The site on DndE, a bacterial DNA sulfur modification protein, poses a problem of fit. Its helices and loops present a largely hydrophobic surface, interrupted by a few polar and positively charged groups. A binder has to cover the greasy parts while leaving those groups either a partner or access to water.

Target sequence: MQLNKIKLTTDSSERLKQLKAKTGLTPNILCRIGFCLSLKDNIVPDPEKYPEEDREFNRYTLLGEWDSLYVALLRQRLAADGVTDHPEEAYFRAHLNRGVYTLSRLVRSVADLANLTIY

Starting nanobody (VHH): QVQLVESGGGLVQPGGSLRLSCVASGFTFSDSITNWFRQAPGKEREFVAGVLWDGGKTYYADSVKGRFTVSRDDAKNTVYLQMNSLKPEDTGVYYCKRIEFALLRSLWGQGTQVTVSS

Modelled complex:
Amino acid sequence: MQLNKIKLTTDSSERLKQLKAKTGLTPNILCRIGFCLSLKDNIVPDPEKYPEEDREFNRYTLLGEWDSLYVALLRQRLAADGVTDHPEEAYFRAHLNRGVYTLSRLVRSVADLANLTIY
Amino acid sequence: QVQLVESGGGLVQPGGSLRLSCVASGFTFSDSITNWFRQAPGKEREFVAGVLWDGGKTYYADSVKGRFTVSRDDAKNTVYLQMNSLKPEDTGVYYCKRIEFALLRSLWGQGTQVTVSS
């Protein structure tokens, strides 16, 4: 994956601020959790719904020591979906943005993380 | 296969202390959350405390805040729950749950009994 910096939508940036206030977790950690939740969603996200607008992340900081594993999980999902209409970087952003949305709907406090349905 | 094993439960008088351990064996990913839950007879399992892998962020249910402390030893793949000033209402089976984000899975231990009574 050639992308070293990632910009999320304005909506996702606001949701990350609210999630941080509620949980005390950094946006990087919230994004990793959200990304994994989005990978479990059987509906393929539409990259065109998620313009590059606001919050910018450094990829190294965003994914941390498990960068290669998160990228491998993305590529496995893209292969399973059979999608070739957008670059993998566009799908990476799509899953991040959708994941932040899903997380914001499930989590009101840090204790709600204990109830996430991750098989 | 990864397994979680809790230990350290027992019978203790009110005001006493216990230290629970949750040991993960097998291959694990550091990007995880480990939570402690407890279940009293006839009640639903309730959240007690948890710890995040990154930065060691800890969090507690209001009922145990100030009395319980969660900590971790990453070298031993172990999470601890130090329980002080124990009360009869802390009685129950204590479980650890590990959520591993990179593998999209959660794991439960078998539980350890804690009984607080005279």
């Amino acid at each position: 994956m050639q992308l070293n910096k990632i910009k999320l939508t304005t909506d996702s940036s606001e949701r990350l601020k609210q999630l941080k206030a509620k949980t005390g977790l950094t946006p990087n950690i919230l994004c990793r959790i959200g990304f994994c939740l989005s990978l479990k969603d059987n509906i393929v996200p539409d990259p065109e719904k998620y313009p590059e607008e606001d919050r910018e992340f450094n990829r190294y900081t965003l994914l941390g020591e498990w960068d290669s594993l998160y990228v491998a999980l993305l590529r496995q999902r893209l292969a399973a979906d059979g999608v070739t209409d957008h670059p993998e970087e566009a799908y990476f952003r799509a899953h991040l943005n959708r994941g932040v949305y899903t997380l914001s709907r499930l989590v009101r406090s840090v204790a709600d993380l204990a109830n996430l349905t991750i098989y | 296969q990864v397994q979680l094993v809790e230990s350290g439960g027992g019978l203790v008088q009110p005001g006493g202390s216990l230290r629970l351990s949750c040991v993960a064996s097998g291959f694990t990913f550091s990007d995880s959350i480990t939570n402690w839950f407890r279940q009293a007879p006839g009640k639903e399992r309730e959240f007690v405390a948890g710890v995040l892998w990154d930065g060691g962020k800890t969090y507690y249910a209001d009922s145990v805040k100030g009395r319980f402390t969660v900590s971790r030893d990453d070298a031993k793949n172990t999470v601890y729950l130090q329980m002080n000033s124990l009360k009869p209402e802390d009685t129950g089976v204590y479980y650890c749950k590990r959520i591993e984000f990179a593998l999209l899975r959660s794991l439960w231990g078998q539980g350890t009994q804690v009984t607080v009574s005279s």

Numbering runs sequentially along each chain and follows no antibody scheme. All structures here are models, so every effect on binding is a prediction rather than a measurement.

At the start, the binder's CDR1 loop meets target Arg32, Trp66, Leu69 and Tyr70, while CDR2 lies against target Gly24, Leu25 and Ile29. CDR3 reaches target Ile33, Cys36, Lys40 and Ile118, and framework residues cover target Ala111 and Ala114. Each round applies swaps to the baseline, the best design so far.

## Round 1

With S30D and R105T, computed binding goes down. In CDR1, Ser30 hydrogen-bonds to target Trp66. Aspartate still rests on that ring, but loses the bond and sits near target Glu65, where like charges may repel. In CDR3, Thr105 gives up only the arginine's faint contact with target Ile118 and Tyr119. The starting design remains the baseline.

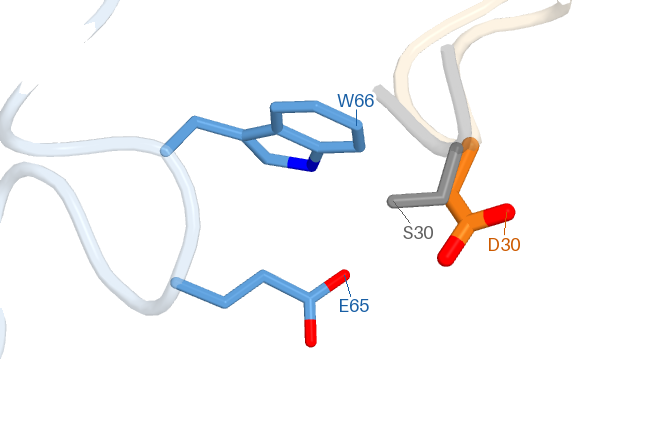
S30D beside target Glu65 and Trp66, with the old side chain gray, the new one orange and target residues blue. Only one of the repeated predictions is pictured each time, with dashes for its possible hydrogen bonds; the description keeps to bonds found in a majority of the models.

## Round 2

D31F and K57R together decrease predicted affinity. Binder Asp31 forms a salt bridge with target Arg32 and a hydrogen bond with target Tyr70. Phenylalanine touches both but can make neither bond, and neighboring Ser30 lets go of target Trp66. In CDR2, Arg57 gains a hydrogen bond to the backbone of target Gly24, apparently too little to compensate. Both swaps are dropped.

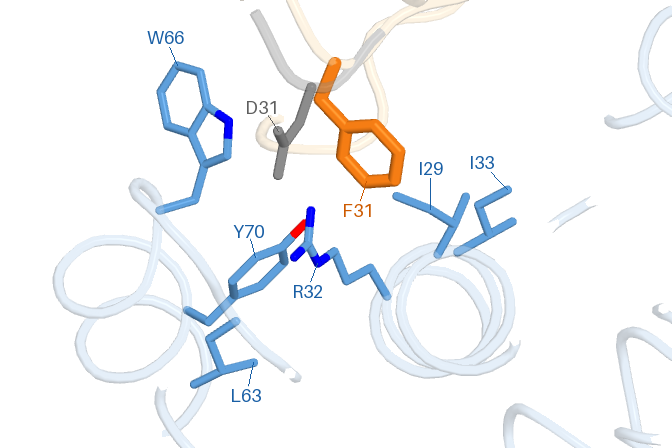
D31F among target Arg32, Ile33, Trp66 and Tyr70.

## Round 3

The combination of F29L, D31A and L104F is predicted to be harmful. In CDR1, Leu29 loses the phenylalanine's hold on target Trp66 and Leu69, and Ala31 forfeits the aspartate's polar bonds. In CDR3, Phe104 trades target Cys36 for Leu39 while keeping Lys40 and Ile118. The depleted CDR1 contacts are a plausible cause, and the baseline stands.

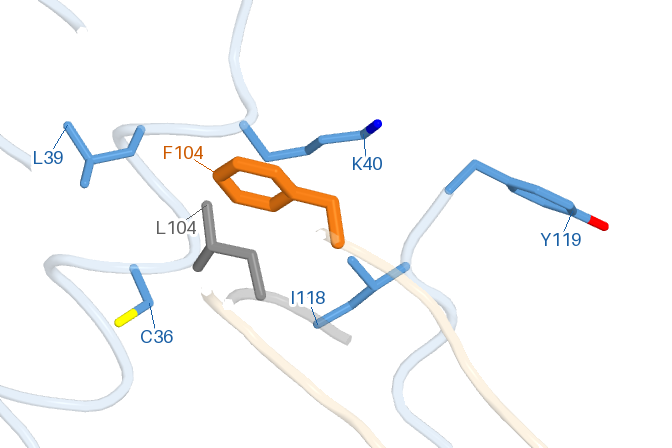
L104F near target Cys36, Leu39, Lys40 and Ile118.

## Round 4

D31P with F101Y leaves computed binding about the same. Binder Pro31 replaces the aspartate's polar bonds with nonpolar contact on target Trp66 and Leu69. In CDR3, Tyr101 keeps target Ile33 and exchanges Ile118 for Cys36. The salt bridge therefore seems dispensable when other contacts make up for it. Neither swap is adopted.

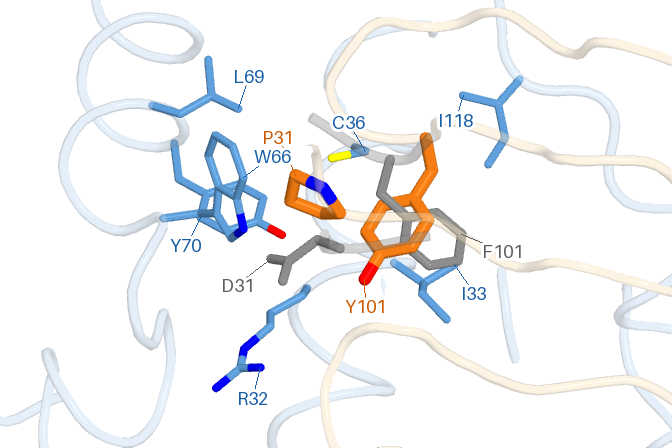
F101Y and D31P with target Arg32, Ile33, Cys36, Trp66 and Leu69.

## Round 5

K97W and S106V are predicted to destabilize the complex severely. In the baseline's CDR3, Lys97 hydrogen-bonds to the backbone of target Ala114, while Ser106 only grazes target Tyr119. The variant cannot be placed reliably, so its contacts are unknown. A bulky ring may be unable to reproduce the bond made by a slender lysine. Neither swap is kept.

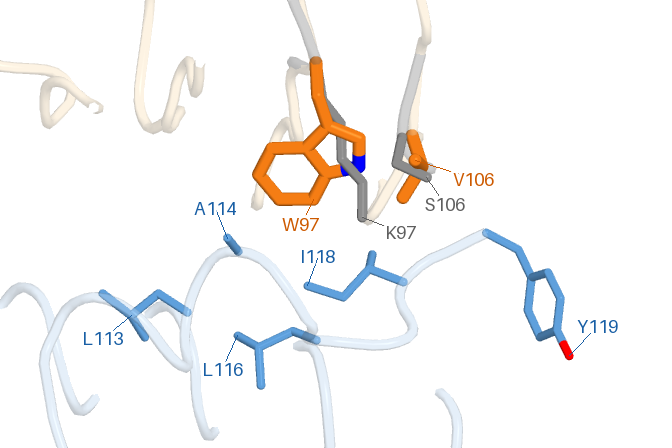
K97W and S106V laid onto the baseline's pose, near target Ala114, Leu116 and Tyr119.

## Round 6

The variant carrying D54K and K97F is expected to be a weaker binder. It replaces CDR2's Asp54, which rests on target Ile29, and again removes the amine that bonds to target Ala114. Its modeled position is also uncertain. Two such results suggest that binder Lys97 matters, though neither tests it alone. The baseline is unchanged.

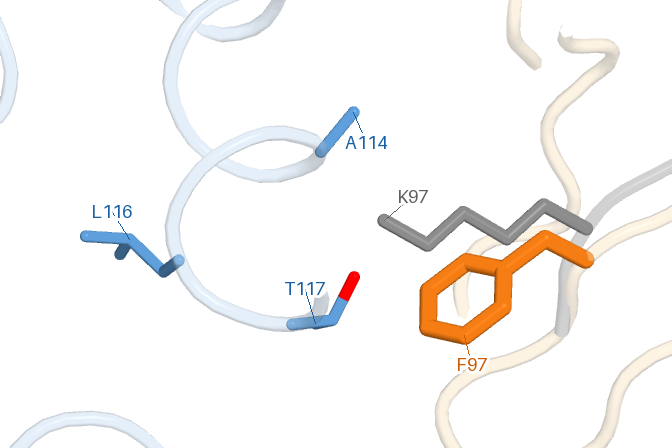
K97F beside target Ala114, Leu116 and Thr117.

## Round 7

After F29W, D31F and F101Y, predicted affinity decreases. The original Phe29 and Asp31 share target Trp66, and binder Phe101 lies on target Ile33 and Ile118. No dependable arrangement emerges for the variant, so contacts cannot say which new ring is responsible. All three swaps are set aside.

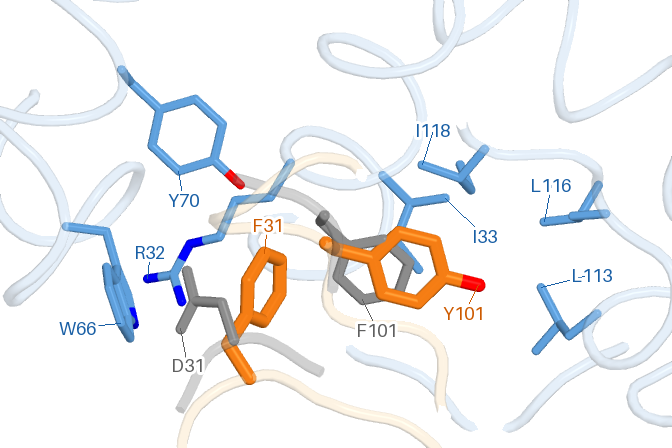
D31F and F101Y with target Arg32, Ile33, Trp66, Tyr70 and Ile118.

## Round 8

I33F plus L104M is predicted to be harmless, with no clear gain. Binder Phe33 extends the isoleucine's contact with target Leu113 to Val110 and Ala114. Binder Met104 keeps the leucine's partners and adds target Leu37. The broader contact does not translate into better computed binding, and the starting design stays.

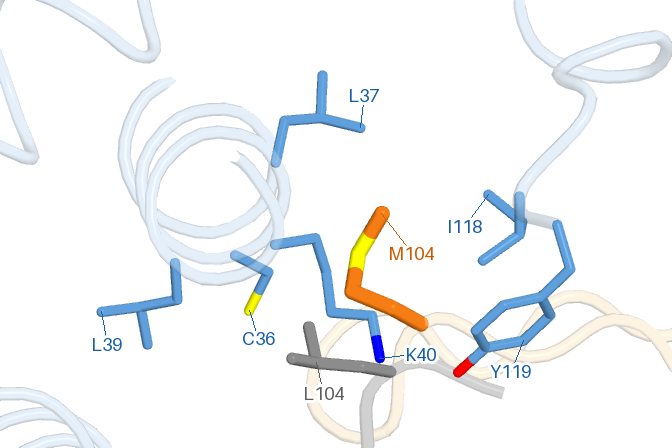
L104M against target Cys36, Leu37, Lys40 and Ile118.

## Round 9

With F101L and S106D, computed binding goes up. Binder Leu101 retains target Ile33 and Ile118 and also reaches Cys36 and Tyr70, suggesting that a branched aliphatic chain fits well between these helical residues. Binder Asp106, like the serine before it, only skims the end of the target chain, so its contribution is unclear. Both swaps enter the baseline.

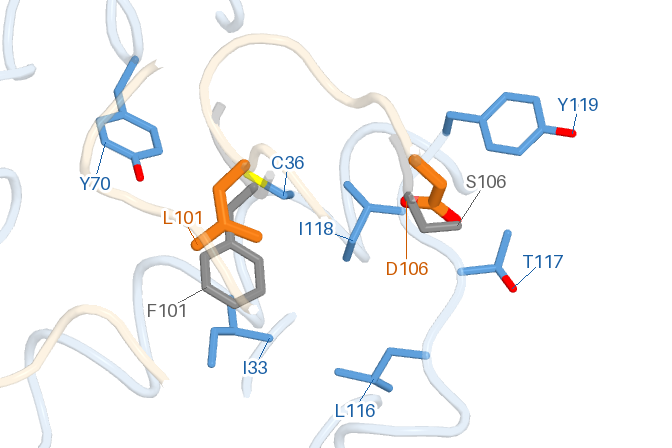
F101L and S106D with target Ile33, Cys36, Tyr70, Thr117 and Ile118.

## Round 10

L52F and the reversion D106S sharply decrease predicted affinity. In CDR2, Phe52 keeps the leucine's contacts with target Leu25 and Leu113 and adds Ile29, while binder Ser106 settles against target Thr117. These contacts do not explain the drop. The ring may fit poorly, or the aspartate may matter more than its light touch suggests. The round 9 design stays.

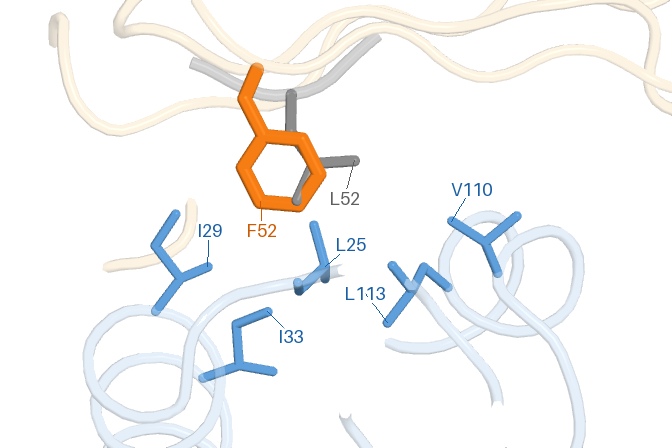
L52F among target Leu25, Ile29 and Leu113.

## Round 11

N35L and D106F are predicted to destabilize the complex. In CDR1, Leu35 touches target Ala114 as the asparagine does, and binder Phe106 finds target Leu116. The whole binder shifts, however, separating its Phe47 from target Ala114 and its Leu52 from target Leu113. New contacts elsewhere apparently fail to repay those losses, and both swaps are discarded.

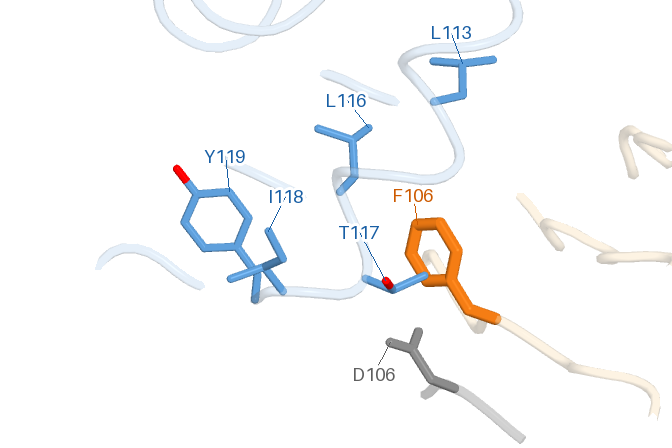
D106F near target Leu116, Thr117, Ile118 and Tyr119.

## Round 12

F29Y with Y59G sends computed binding far down. Binder Tyr29 preserves the phenylalanine's contacts with target Trp66 and Leu69. In CDR2, glycine removes the ring that covers target Val110 and Ala111. That uncovered hydrophobic patch is the more visible explanation, though a cost from the new hydroxyl cannot be excluded. The baseline holds.

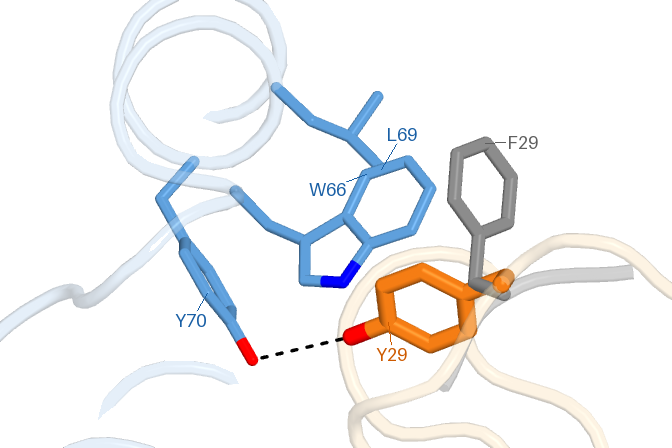
F29Y beside target Trp66, Leu69 and Tyr70.

## Round 13

Together, D31G, L52E and K57R are predicted to be very harmful. Glycine removes the side chain that bonds to target Arg32 and Tyr70, and the other swaps alter residues lying on target Leu25. The variant has no trustworthy placement. A carboxylate would probably be costly in the hydrophobic surroundings of binder Leu52. Nothing is carried forward.

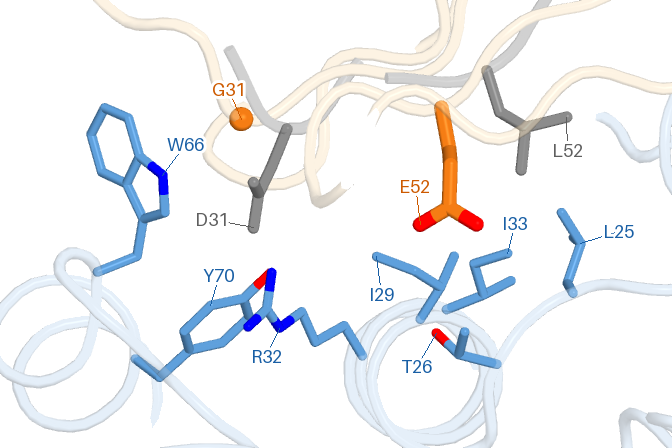
L52E and D31G with target Leu25, Ile29, Arg32, Trp66 and Tyr70.

## Round 14

F29M and L52S give what is expected to be a much weaker binder. They remove the ring on target Trp66 and Leu69 and the leucine on target Leu25 and Leu113. The model again leaves the binder's position in doubt, so weakening of both hydrophobic patches is only an inference. The baseline is retained.

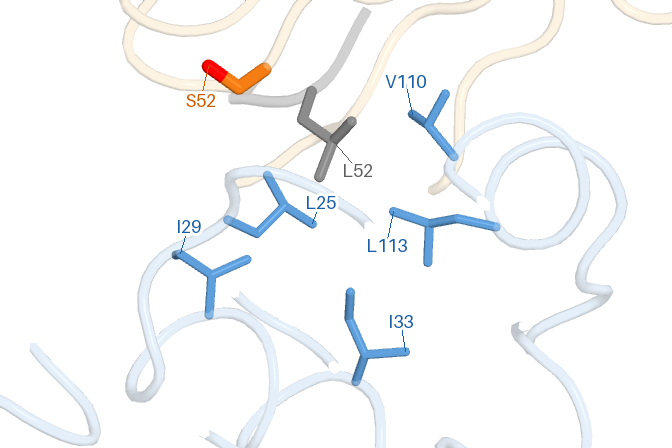
L52S near target Leu25, Ile29 and Leu113.

## Round 15

With I33L and L52A, predicted affinity decreases. Binder Ala52 hardly reaches target Leu25 and loses Leu113, which binder Leu33 now picks up. Larger, smaller and charged replacements for Leu52 have all appeared in poorer variants, suggesting that both size and hydrophobicity count, although each comes with other swaps. This pair is also dropped.

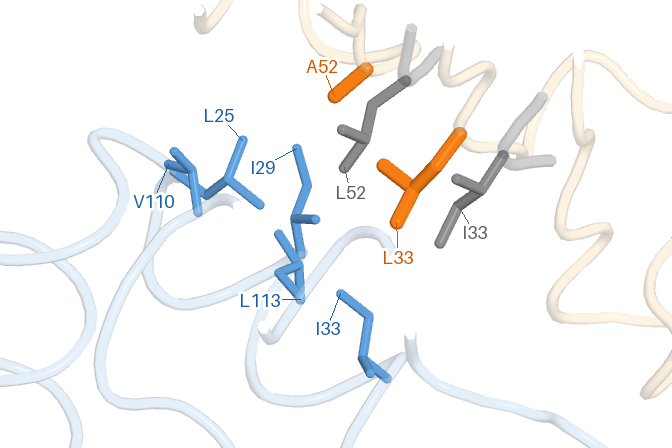
L52A and I33L facing target Leu25, Ile33 and Leu113.

## Round 16

F29L and D54T are predicted to destabilize the complex greatly. Binder Leu29 makes no lasting contact, and the nearby polar bonds to target Arg32, Trp66 and Tyr70 disappear. Binder Thr54 only brushes target Ile29, where the aspartate rests more fully. The ring of Phe29 may help hold CDR1 in place. Neither swap is kept.

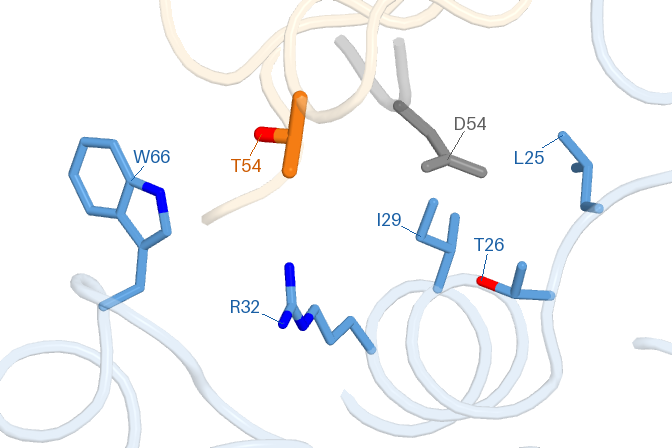
D54T near target Leu25, Thr26, Ile29 and Arg32.

## Round 17

When F29L is paired with D54S, computed binding again goes down steeply. Binder Leu29 leaves target Trp66 and Leu69, and CDR1 loses its hydrogen bonds to target Trp66 and Tyr70. Binder Ser54 gives up target Ile29 for a glancing contact with Leu25. The repeated pattern points toward F29L, but both rounds also alter position 54. The baseline stands.

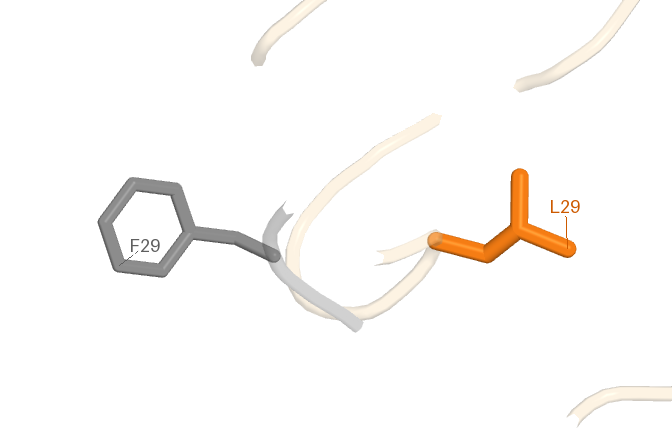
F29L with the old binder laid onto the new pose and no target residue close enough to draw.

## Round 18

K57N with A102P is predicted to be helpful. Direct partners stay the same: binder Asn57 lies on target Leu25, and Pro102 in CDR3 on target Leu69 and Tyr70. Elsewhere, binder Trp53 gains target Arg32 and Ile33, and binder Lys97 bonds to target Thr117, though Leu52 loses target Leu113. Proline may stiffen CDR3 in a suitable shape, but its effect cannot be separated from the asparagine's. Both join the baseline.

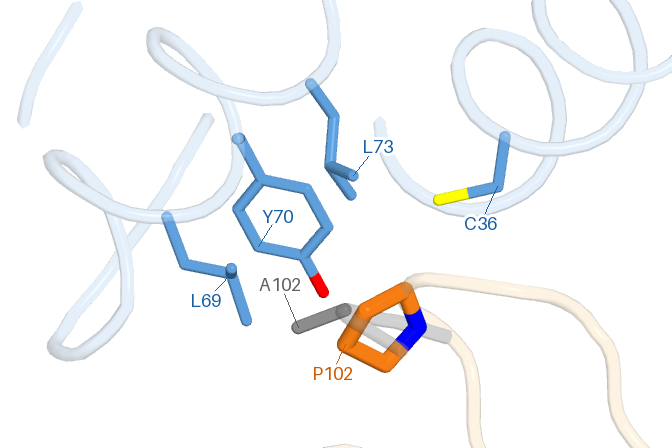
A102P beside target Leu69, Tyr70 and Leu73.

## Round 19

With D31Y, S32D and D54T, predicted affinity increases. Binder Tyr31 gives up the salt bridge but spreads across target Trp66, Leu69 and Tyr70, keeping a hydrogen bond to Tyr70. That pairing of ring and polar bond, which phenylalanine lacks in round 2, may suit this aromatic patch.

Binder position 32 has no steady partner before or after, and position 54 stays marginal. Binder Ser30 loses its hydrogen bonds, while Lys97 gains one to target Asn115 and Pro102 reaches target Leu73. All three swaps are kept and share the credit.

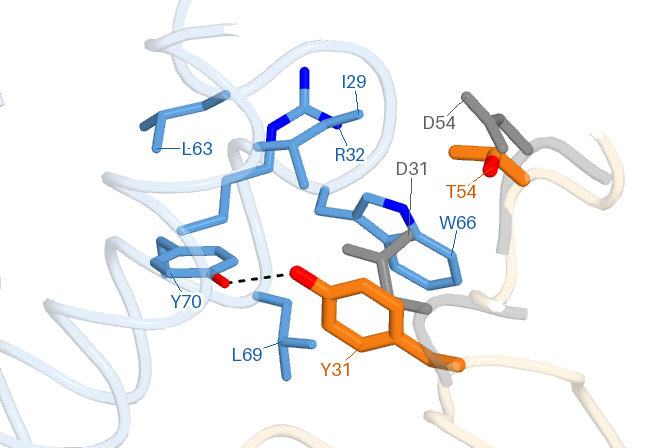
D31Y and D54T with target Ile29, Arg32, Trp66, Leu69 and Tyr70.

## The design and the site

The best design overall carries D31Y, S32D, D54T, K57N, F101L, A102P and S106D. It is expected to be a much stronger binder than the start, and its interface is modeled with confidence.

Final sequence: QVQLVESGGGLVQPGGSLRLSCVASGFTFSYDITNWFRQAPGKEREFVAGVLWTGGNTYYADSVKGRFTVSRDDAKNTVYLQMNSLKPEDTGVYYCKRIELPLLRDLWGQGTQVTVSS

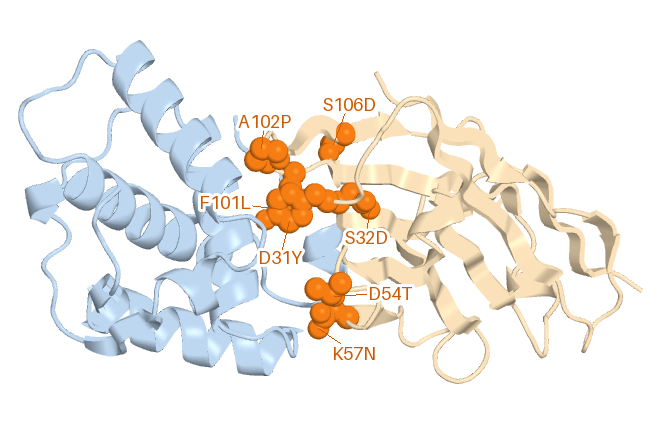
The whole final complex, with the target pale blue, the binder pale orange and side chains that differ from the start as orange spheres.

The predictions favor closely fitted hydrophobic contact supported by a few hydrogen bonds. In CDR3, that means Leu101 on target Cys36, compact Pro102 on target Leu69 and Leu73, and leucine or methionine at 104 along target Cys36, Leu37 and Lys40. Binder Lys97 supplies a flexible hydrogen-bond donor for target Asn115 and the backbone of Ala114. In CDR1, the favored design sets Tyr31 against target Trp66, Leu69 and Tyr70, with no need for a salt bridge to Arg32.

In CDR2, the models prefer a medium aliphatic residue, Leu52, on target Leu25. They retain aromatic cover from Trp53 on target Ile29 and Ile33, Tyr59 on target Val110 and Leu113, and framework Phe37 and Phe47 around target Ala114.

Since every round combines swaps, these preferences remain inferences. With that limit, the predictions argue against an acid at binder position 30 near target Glu65, aromatic rings at 97, stripping the side chain from 59, and replacing Leu52. They also favor keeping binder Phe29: although it is not among the final design's main contacts, every variant that replaces it has lower predicted affinity.